# Nanobody variants against the molybdopterin synthase sulfur carrier subunit

The target is the molybdopterin synthase sulfur carrier subunit from Actinomycetes: MTRPDEKTLTTLAVTVRFFAAARAAAGNDEETIRLRPDTTLAELVAELAERNENLAKVLRRCSFLVDGVAARADATVLRDTQTVDVLPPFAGG

The starting nanobody, numbered sequentially along its chain, is: EVQLVESGGGVVQPGGSLRLSCAASGFTLSRHSMYWYRQAAGIERELIARISYQGITRYVDSVKGRFTISRDNSENTMYLQMNSLRAEDTGLYYCAKLQLREDGSLVLIWGQGTLVTVSS

A model of the two together, with the target as the first chain:
């Protein structure tokens, strides 16, 4: 008999792609983040920034795309299977 | 290490007020979204209030207008002001913080809880 609550524990998965200085600071080109419903882009970015100070510094100057569309971090609720592109300014830091 | 310590719970009569505190250590509270959950006996923990790192607050309908979430960044502490308390507000109250684990999971870190009992 299948346990009825096993499939209702919802975590979402988003892919974060790091570019340029963000890639160097993150140490990866991309990673999959599992997160709860209602998580905003700003929440995700804040927790990424906690990983190390260099990444935190770079993230403060980054812009973001969600599925290729420019997104304000504080106004964007993440959905399952989305891709977040982390784009530092190309004019240097 | 990240720690959350709730306090301020107690016994109060219906219609009364309590102020809960969530003292944070190991991180800067104002850089994160923070949450209050509660758990009545025999029921799953339910989210009741949220404050974003920008200070935007949200509440579930059952507490809206009666509960106010706030924070004091200088004390690294979040609060829940609870007014017009009802018997159904009885339960364990937890604060929670998002944490990104090394395996890529963004999870909630909980405090130990503080008990609120509303009874005559």
């Amino acid at each position: 008999m299948t346990r009825p609550d096993e499939k209702t524990l919802t975590t979402l998965a988003v892919t974060v792609r790091f570019f340029a200085a963000a890639r160097a600071a993150a140490g990866n080109d991309e990673e999959t983040i599992r997160l709860r419903p209602d998580t905003t882009l700003a929440e995700l970015v804040a927790e990424l920034a906690e990983r190390n100070e260099n990444l935190a510094k770079v993230l403060r100057r980054c812009s973001f795309l969600v599925d290729g569309v420019a997104a304000r971090a504080d106004a964007t609720v993440l959905r399952d299977t989305q891709t977040v592109d982390v784009l530092p300014p190309f004019a240097g830091g | 290490e990240v720690q959350l310590v709730e306090s301020g719970g107690g016994v109060v009569q219906p219609g009364g007020s309590l102020r809960l505190s969530c003292a944070a250590s190991g991180f800067t509270l104002s850089r994160h979204s923070m949450y209050w959950y509660r758990q009545a006996a025999g029921i799953e923990r339910e989210l009741i209030a949220r404050i974003s790192y920008q200070g935007i607050t949200r509440y579930v309908d059952s507490v809206k207008g009666r509960f106010t979430i706030s924070r004091d960044n200088s004390e690294n502490t979040m609060y829940l002001q609870m007014n017009s308390l009802r018997a159904e507000d009885t339960g364990l109250y937890y604060c929670a913080k998002l944490q990104l684990r090394e395996d890529g999971s963004l999870v909630l870190i909980w405090g130990q809880g503080t008990l609120v009992t509303v009874s005559s």

All structures and binding outcomes here are computed predictions, and none has been measured in an experiment.

Candidate 1. H32->N and L106->E in the binder, compared with the starting sequence, produce far looser predicted binding. Originally, H32 in CDR1 hydrogen-bonds to target E47, while L106 in CDR3 pairs its backbone with target R34 and rests against L35 and E47. The candidate cannot be placed reliably. A glutamate beside target E47 plausibly brings repulsion, though either replacement could be responsible.

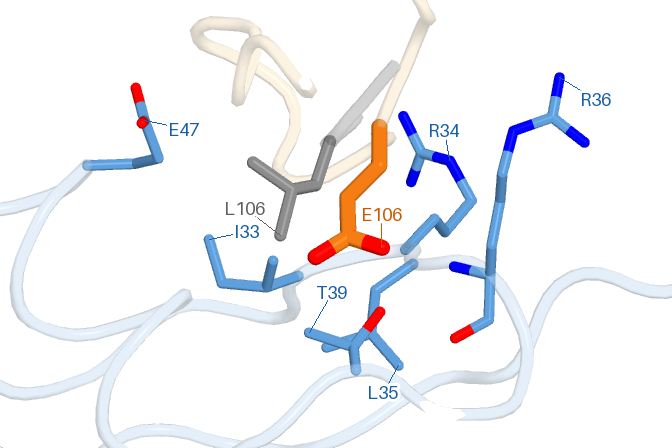
Binder L106->E is overlaid on the earlier pose near target R34, L35 and E47, with the old side chain gray, the new one orange and target residues blue. Throughout, dashed lines are the polar contacts of just the one model drawn; the text goes by what most predictions agree on, which may be fewer bonds.

Candidate 2. On this prediction, Q99->H and G104->I would make binding much weaker. In the parent sequence, still the starting nanobody, Q99 only grazes target E47, and G104 shares a backbone hydrogen bond with target R34. No dependable complex emerges. Isoleucine branches close to the backbone and may strain this stretch of CDR3.

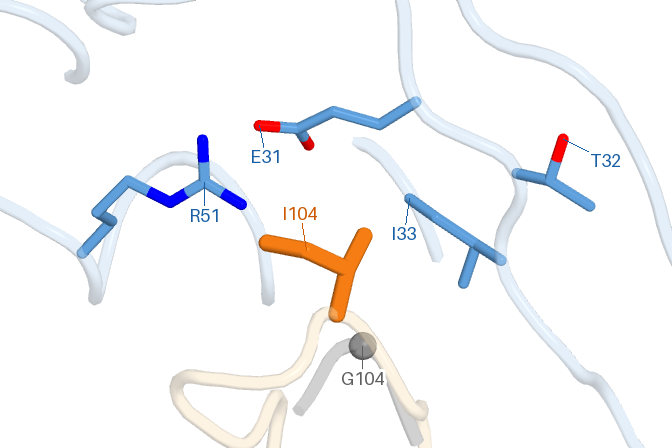
Binder G104->I is shown with target E31, T32, I33 and R51.

Candidate 3. With L98->Y and L108->E, binding to the target drops sharply, per the model. Both CDR3 leucines lie against charged target residues, L98 against E43 and E47, and L108 against R36. Glutamate might seem a natural partner for that arginine, but the candidate's position is too uncertain to explain the loss.

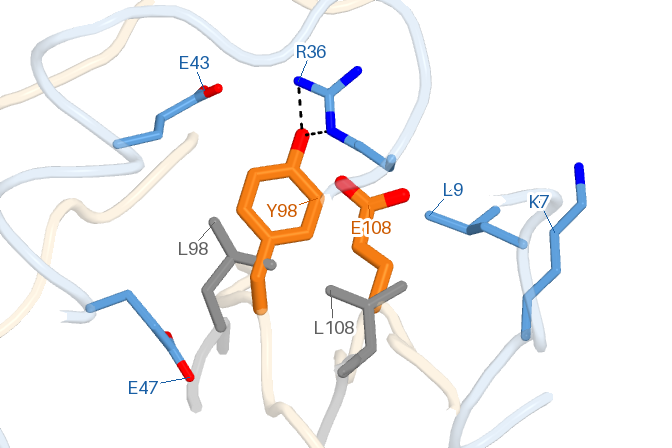
Binder L98->Y and L108->E appear with target R36, E43 and E47.

Candidate 4. The G104->F and S105->Y variant, set against the parent sequence, is a far stronger predicted binder. F104 keeps the backbone bond to target R34 and adds contact with E31 and I33. Y105 trades serine's hydrogen bond to target R34 for packing across K7, T10 and R34, and binder D103 gains a salt bridge to target K7. The surface covered by the rings seems to outweigh the losses, which include binder L100's contact with target E47 and R51. This candidate becomes the parent sequence.

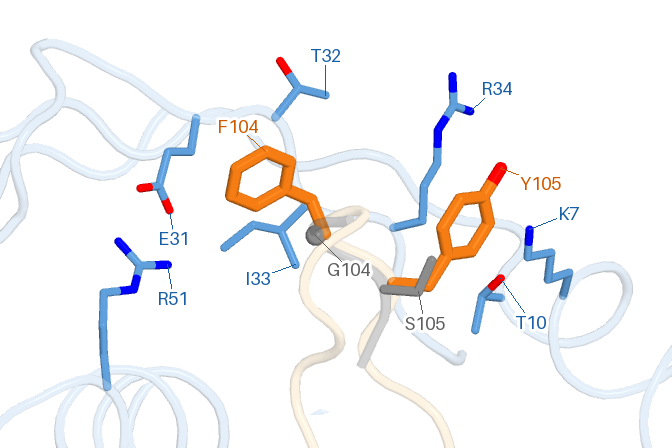
Binder G104->F and S105->Y are shown among target K7, T10, E31, I33 and R34.

Candidate 5. R50->K and Y105->A, compared with the parent sequence, produce looser modelled binding. Lysine preserves the salt bridge from CDR2 to target E43. Alanine still touches target R34 but no longer reaches K7 or T10, and binder D103 switches its salt bridge from target K7 to R34. Losing the ring is the likelier cause.

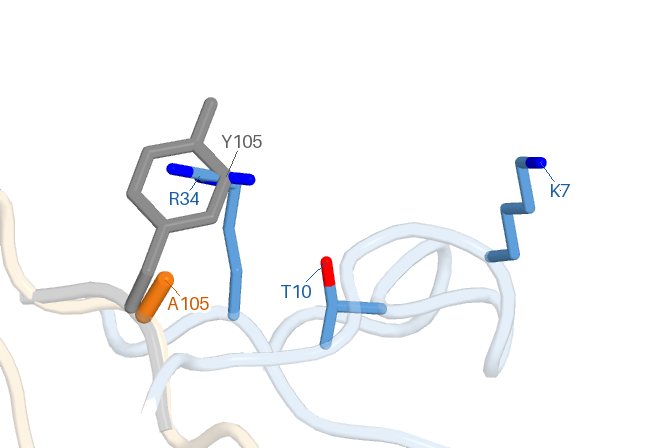
Binder Y105->A is shown beside target K7, T10 and R34.

Candidate 6. Q54->R and F104->W are predicted to make binding much weaker. Q54 in CDR2 has only marginal contact with target D74, whereas F104 lies on target E31 and I33. Tryptophan may be too bulky there, but without a trustworthy structure that remains a guess.

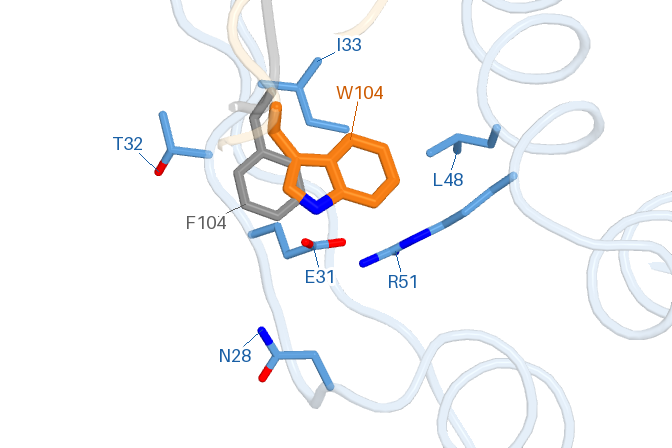
Binder F104->W appears with target E31, I33, L48 and R51.

Candidate 7. With S33->A and R101->L, computed binding falls steeply. In the parent sequence, S33 just brushes target E43, and R101 sits near the similarly charged target K7. Removing a faint contact and a possible repulsion looks harmless, yet no convincing binding arrangement results. The contacts do not explain this outcome.

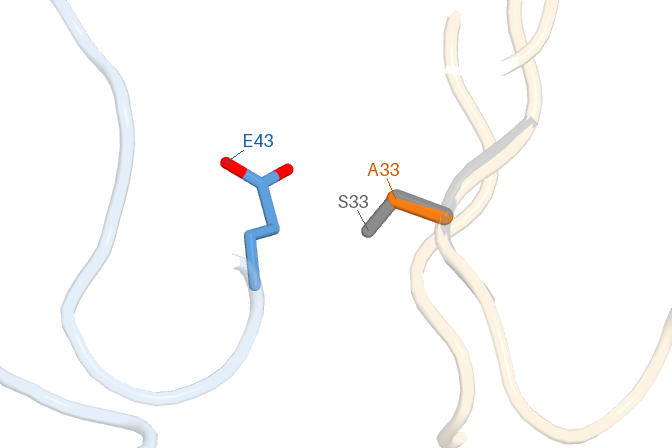
Binder S33->A is overlaid on the earlier pose beside target E43.

Candidate 8. The Y53->V and F104->N variant is a stronger predicted binder than the parent sequence. Y53 in CDR2 hardly reaches target A42, and valine makes no lasting contact. N104 retains the packing on target I33 and the backbone bond to R34, while adding hydrogen bonds to E31, R51 and the T32 backbone. An amide both donates and accepts hydrogen bonds, which probably suits this polar patch. Binder H32 also gains contact with target A46, and binder L100 with target E47. Both replacements carry forward into the new parent sequence.

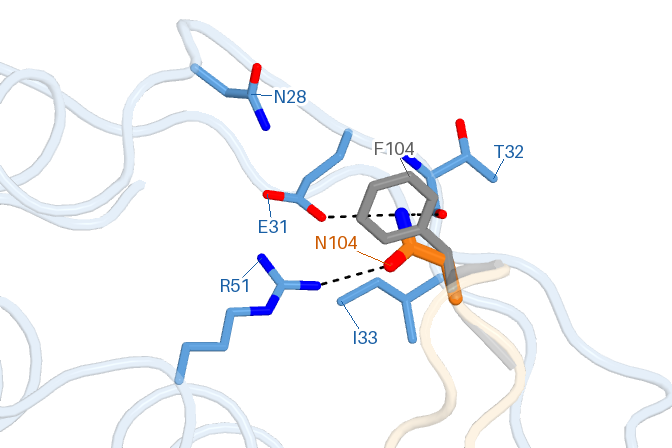
Binder F104->N is shown with target E31, T32, I33 and R51.

Candidate 9. L98->R and V107->D produce looser predicted binding than the parent sequence. L98 rests on target E43, and V107 on target E6. After replacement, R98 hydrogen-bonds to target T39 and the D38 backbone and forms a salt bridge with E43, while D107 pairs with target R36. However, binder S33 and R50 lose their bonds to target E43. The new arginine may simply compete for a glutamate that already has good partners.

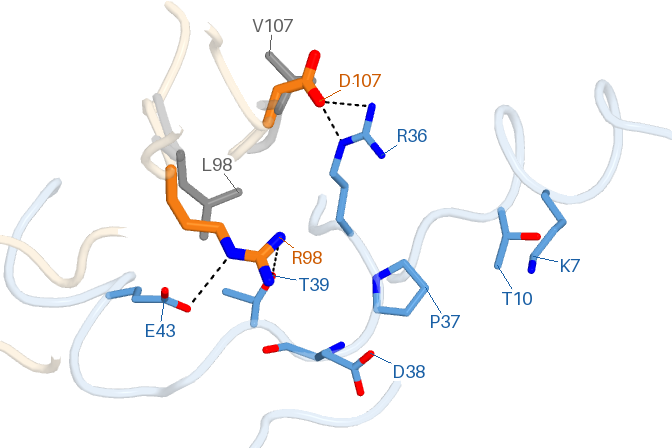
Binder L98->R and V107->D appear with target R36, D38, T39 and E43.

Candidate 10. On this prediction, L106->D and V107->P would weaken binding greatly. L106 nestles against target L35, L44 and E47 while bonding to the R34 backbone, and V107 touches target E6. The candidate has no reliable placement. Aspartate would put charge into a partly nonpolar site, and proline could distort the adjacent backbone pairing.

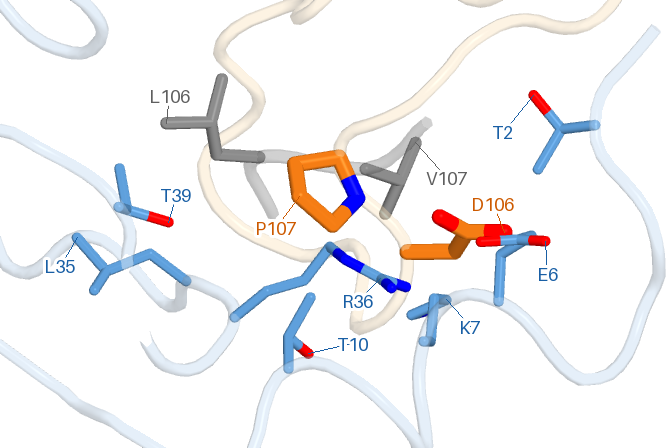
Binder L106->D and V107->P are overlaid on the earlier pose near target E6, L35 and R36.

Candidate 11. With L106->N and L108->Y, binding drops far below that of the parent sequence, per the model. These replace the leucine on target L35 and L44 and the one on target R36, and the resulting complex is uncertain. Asparagine is neutral, so losing nonpolar contact at binder position 106 may be costly even without added charge, although the tyrosine could contribute.

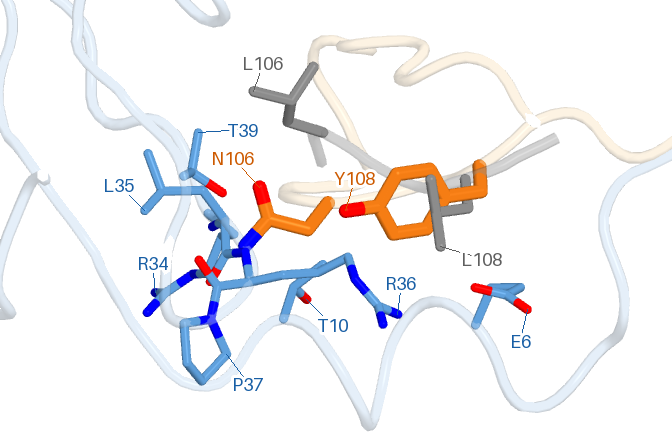
Binder L106->N and L108->Y are overlaid on the earlier pose near target R34, L35 and R36.

Candidate 12. The R31->F and L108->Y variant is a weaker modelled binder than the parent sequence. Binder position 31 skims target A46 with either residue, and Y108 lies on target R36 as leucine does. Elsewhere, binder H32, S33 and L100 lose interactions with target A46, E43 and E47, respectively, for no evident reason. A defined complex survives with Y108, which suggests that L106->N is the larger problem in candidate 11.

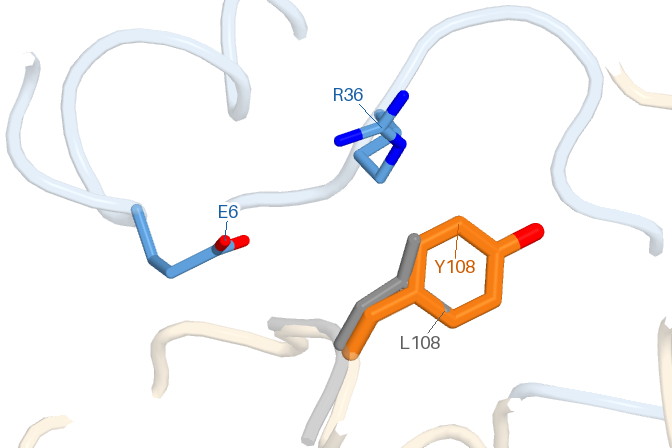
Binder L108->Y is shown beside target E6 and R36.

Candidate 13. N104->G and Y105->P, compared with the parent sequence, produce far looser predicted binding. Glycine removes the amide that bonds to target E31, T32 and R51, and proline removes the ring spanning target K7, T10 and R34. No credible bound structure emerges. Since the starting nanobody forms a modelled complex with G104, suspicion leans toward proline's restricted backbone.

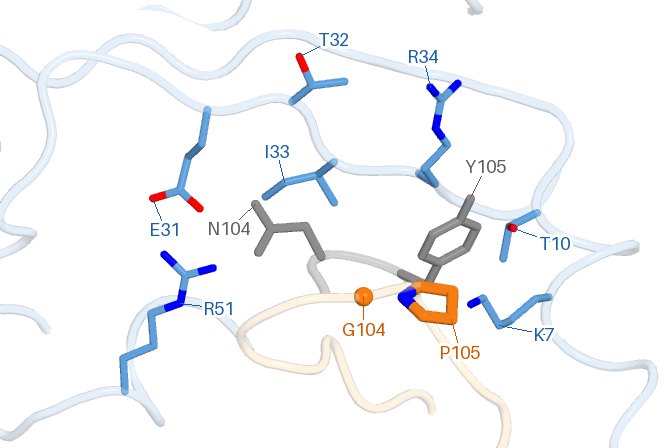
Binder N104->G and Y105->P are overlaid on the earlier pose near target K7, E31, R34 and R51.

Candidate 14. R31->Y and S33->K are expected to make binding much weaker. Y31 gives up arginine's faint contact with target A46. K33 replaces serine's hydrogen bond to target E43 with a salt bridge, but binder R50 loses its own bridge there, and binder H32 leaves target A46. As in candidate 9, an added positive side chain appears to displace an existing partner.

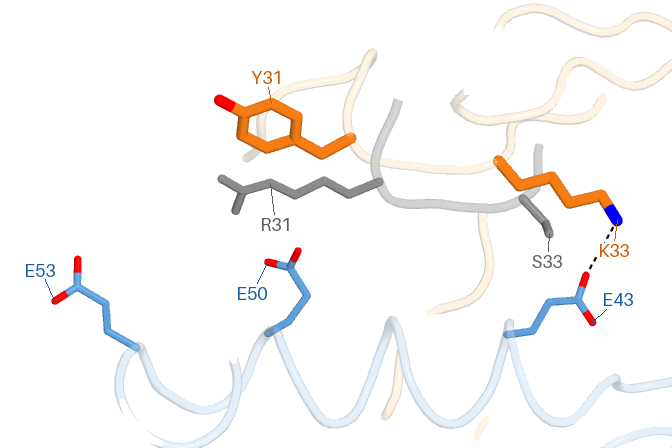
Binder S33->K and R31->Y appear with target E43, E50 and E53.

Candidate 15. With N104->K and Y105->D, predicted binding falls by a wide margin. K104 keeps the backbone bond to target R34, but lacks asparagine's side-chain hydrogen bonds and brings positive charge near target R51. D105 forms a salt bridge with target R34 but gives up K7 and T10, and binder D103 loses its bridge to target K7. The new charge pair apparently cannot repay these losses.

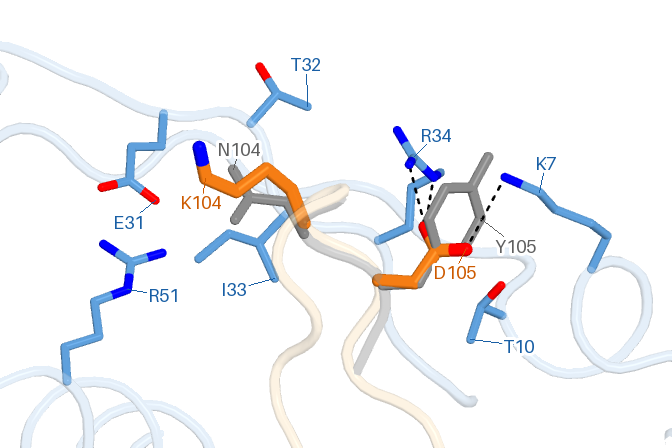
Binder N104->K and Y105->D are shown among target K7, T10, E31, R34 and R51.

Candidate 16. The Y35->D and L98->I variant, set against the parent sequence, is a weaker predicted binder. Y35 hydrogen-bonds to target E43, whereas the shorter, negatively charged aspartate finds no consistent partner. I98 touches target E43 as leucine does, so the missing tyrosine bond is the more plausible cause.

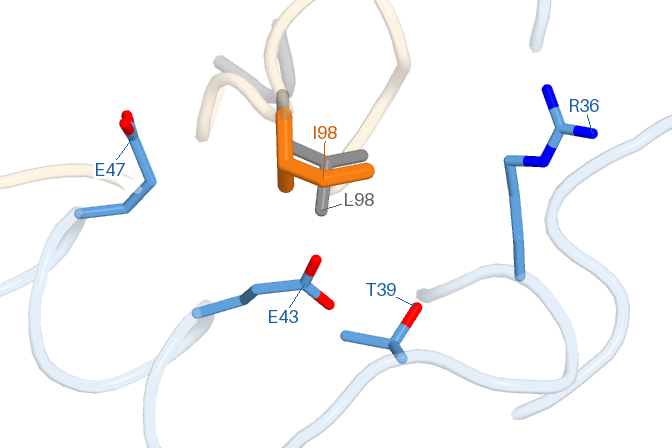
Binder L98->I is shown with target R36, T39, E43 and E47.

Candidate 17. L98->H and Y105->S produce looser computed binding than the parent sequence. Histidine maintains the contact with target E43. Serine reaches target R34 but not K7 or T10, and binder D103 again moves its salt bridge from target K7 to R34. The resemblance to candidate 5 supports the inference that a large ring matters at binder position 105.

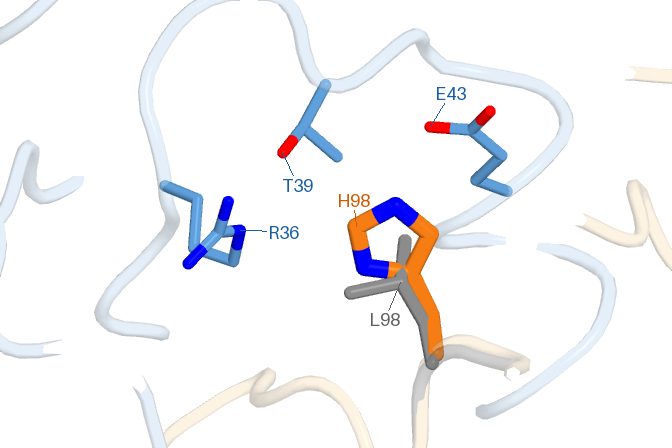
Binder L98->H appears beside target R36, T39 and E43.

Candidate 18. On this prediction, H32->F and R50->Y would make binding weaker. F32 lies against target A46, E47 and E50 but cannot reproduce histidine's hydrogen bonds to the glutamates. Y50 scarcely meets target E43, where arginine forms a salt bridge. Both replacements take polar partners away from an acidic helix, which probably accounts for the decline.

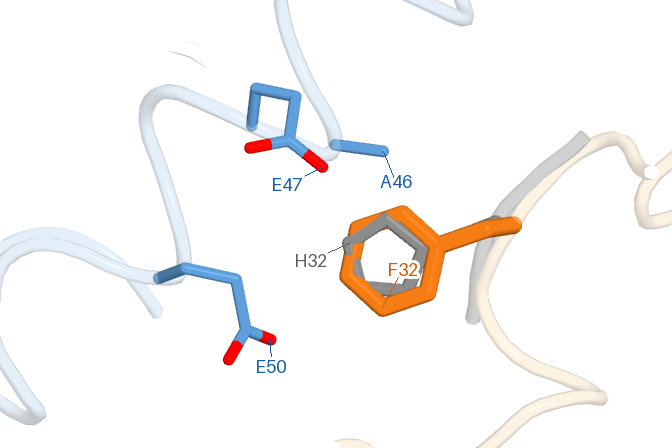
Binder H32->F is shown against target A46, E47 and E50.

Candidate 8 is the best design overall, with a confidently modelled interface and far stronger predicted binding than the start. It differs from the starting nanobody by Y53->V, G104->N and S105->Y.

Its sequence is: EVQLVESGGGVVQPGGSLRLSCAASGFTLSRHSMYWYRQAAGIERELIARISVQGITRYVDSVKGRFTISRDNSENTMYLQMNSLRAEDTGLYYCAKLQLREDNYLVLIWGQGTLVTVSS

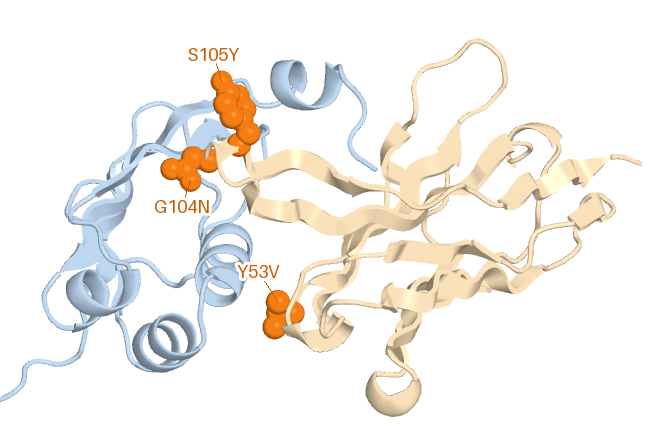
The whole final complex is shown with the target pale blue, the binder pale orange and the side chains that differ from the start as orange spheres.

The predictions favor a binder whose CDR3 runs along the target's E31 to L35 strand, with binder positions 104 and 106 bonding to the backbone of target R34. At binder position 104, phenylalanine is compatible, but the best design has asparagine, a neutral amide that reaches target E31, T32 and R51. Position 105 appears to want tyrosine's broad ring over target K7, T10 and R34, and position 106 a nonpolar leucine against target L35 and L44. Leucines at binder positions 98, 100 and 108 supply further packing.

Along the target's acidic helix, the predictions favor hydrogen-bond donors and well-placed positive charges: binder S33, Y35 and R50 around target E43, and binder H32 and K97 at target E47. Because every candidate pairs two replacements, preferences for individual residues remain inferences. With that limit, the predictions argue against crowding target E43 with more positive side chains, placing lysine beside target R51, shrinking binder Y105, making binder position 106 polar, or putting proline into the stretch of CDR3 that pairs with the target's strand.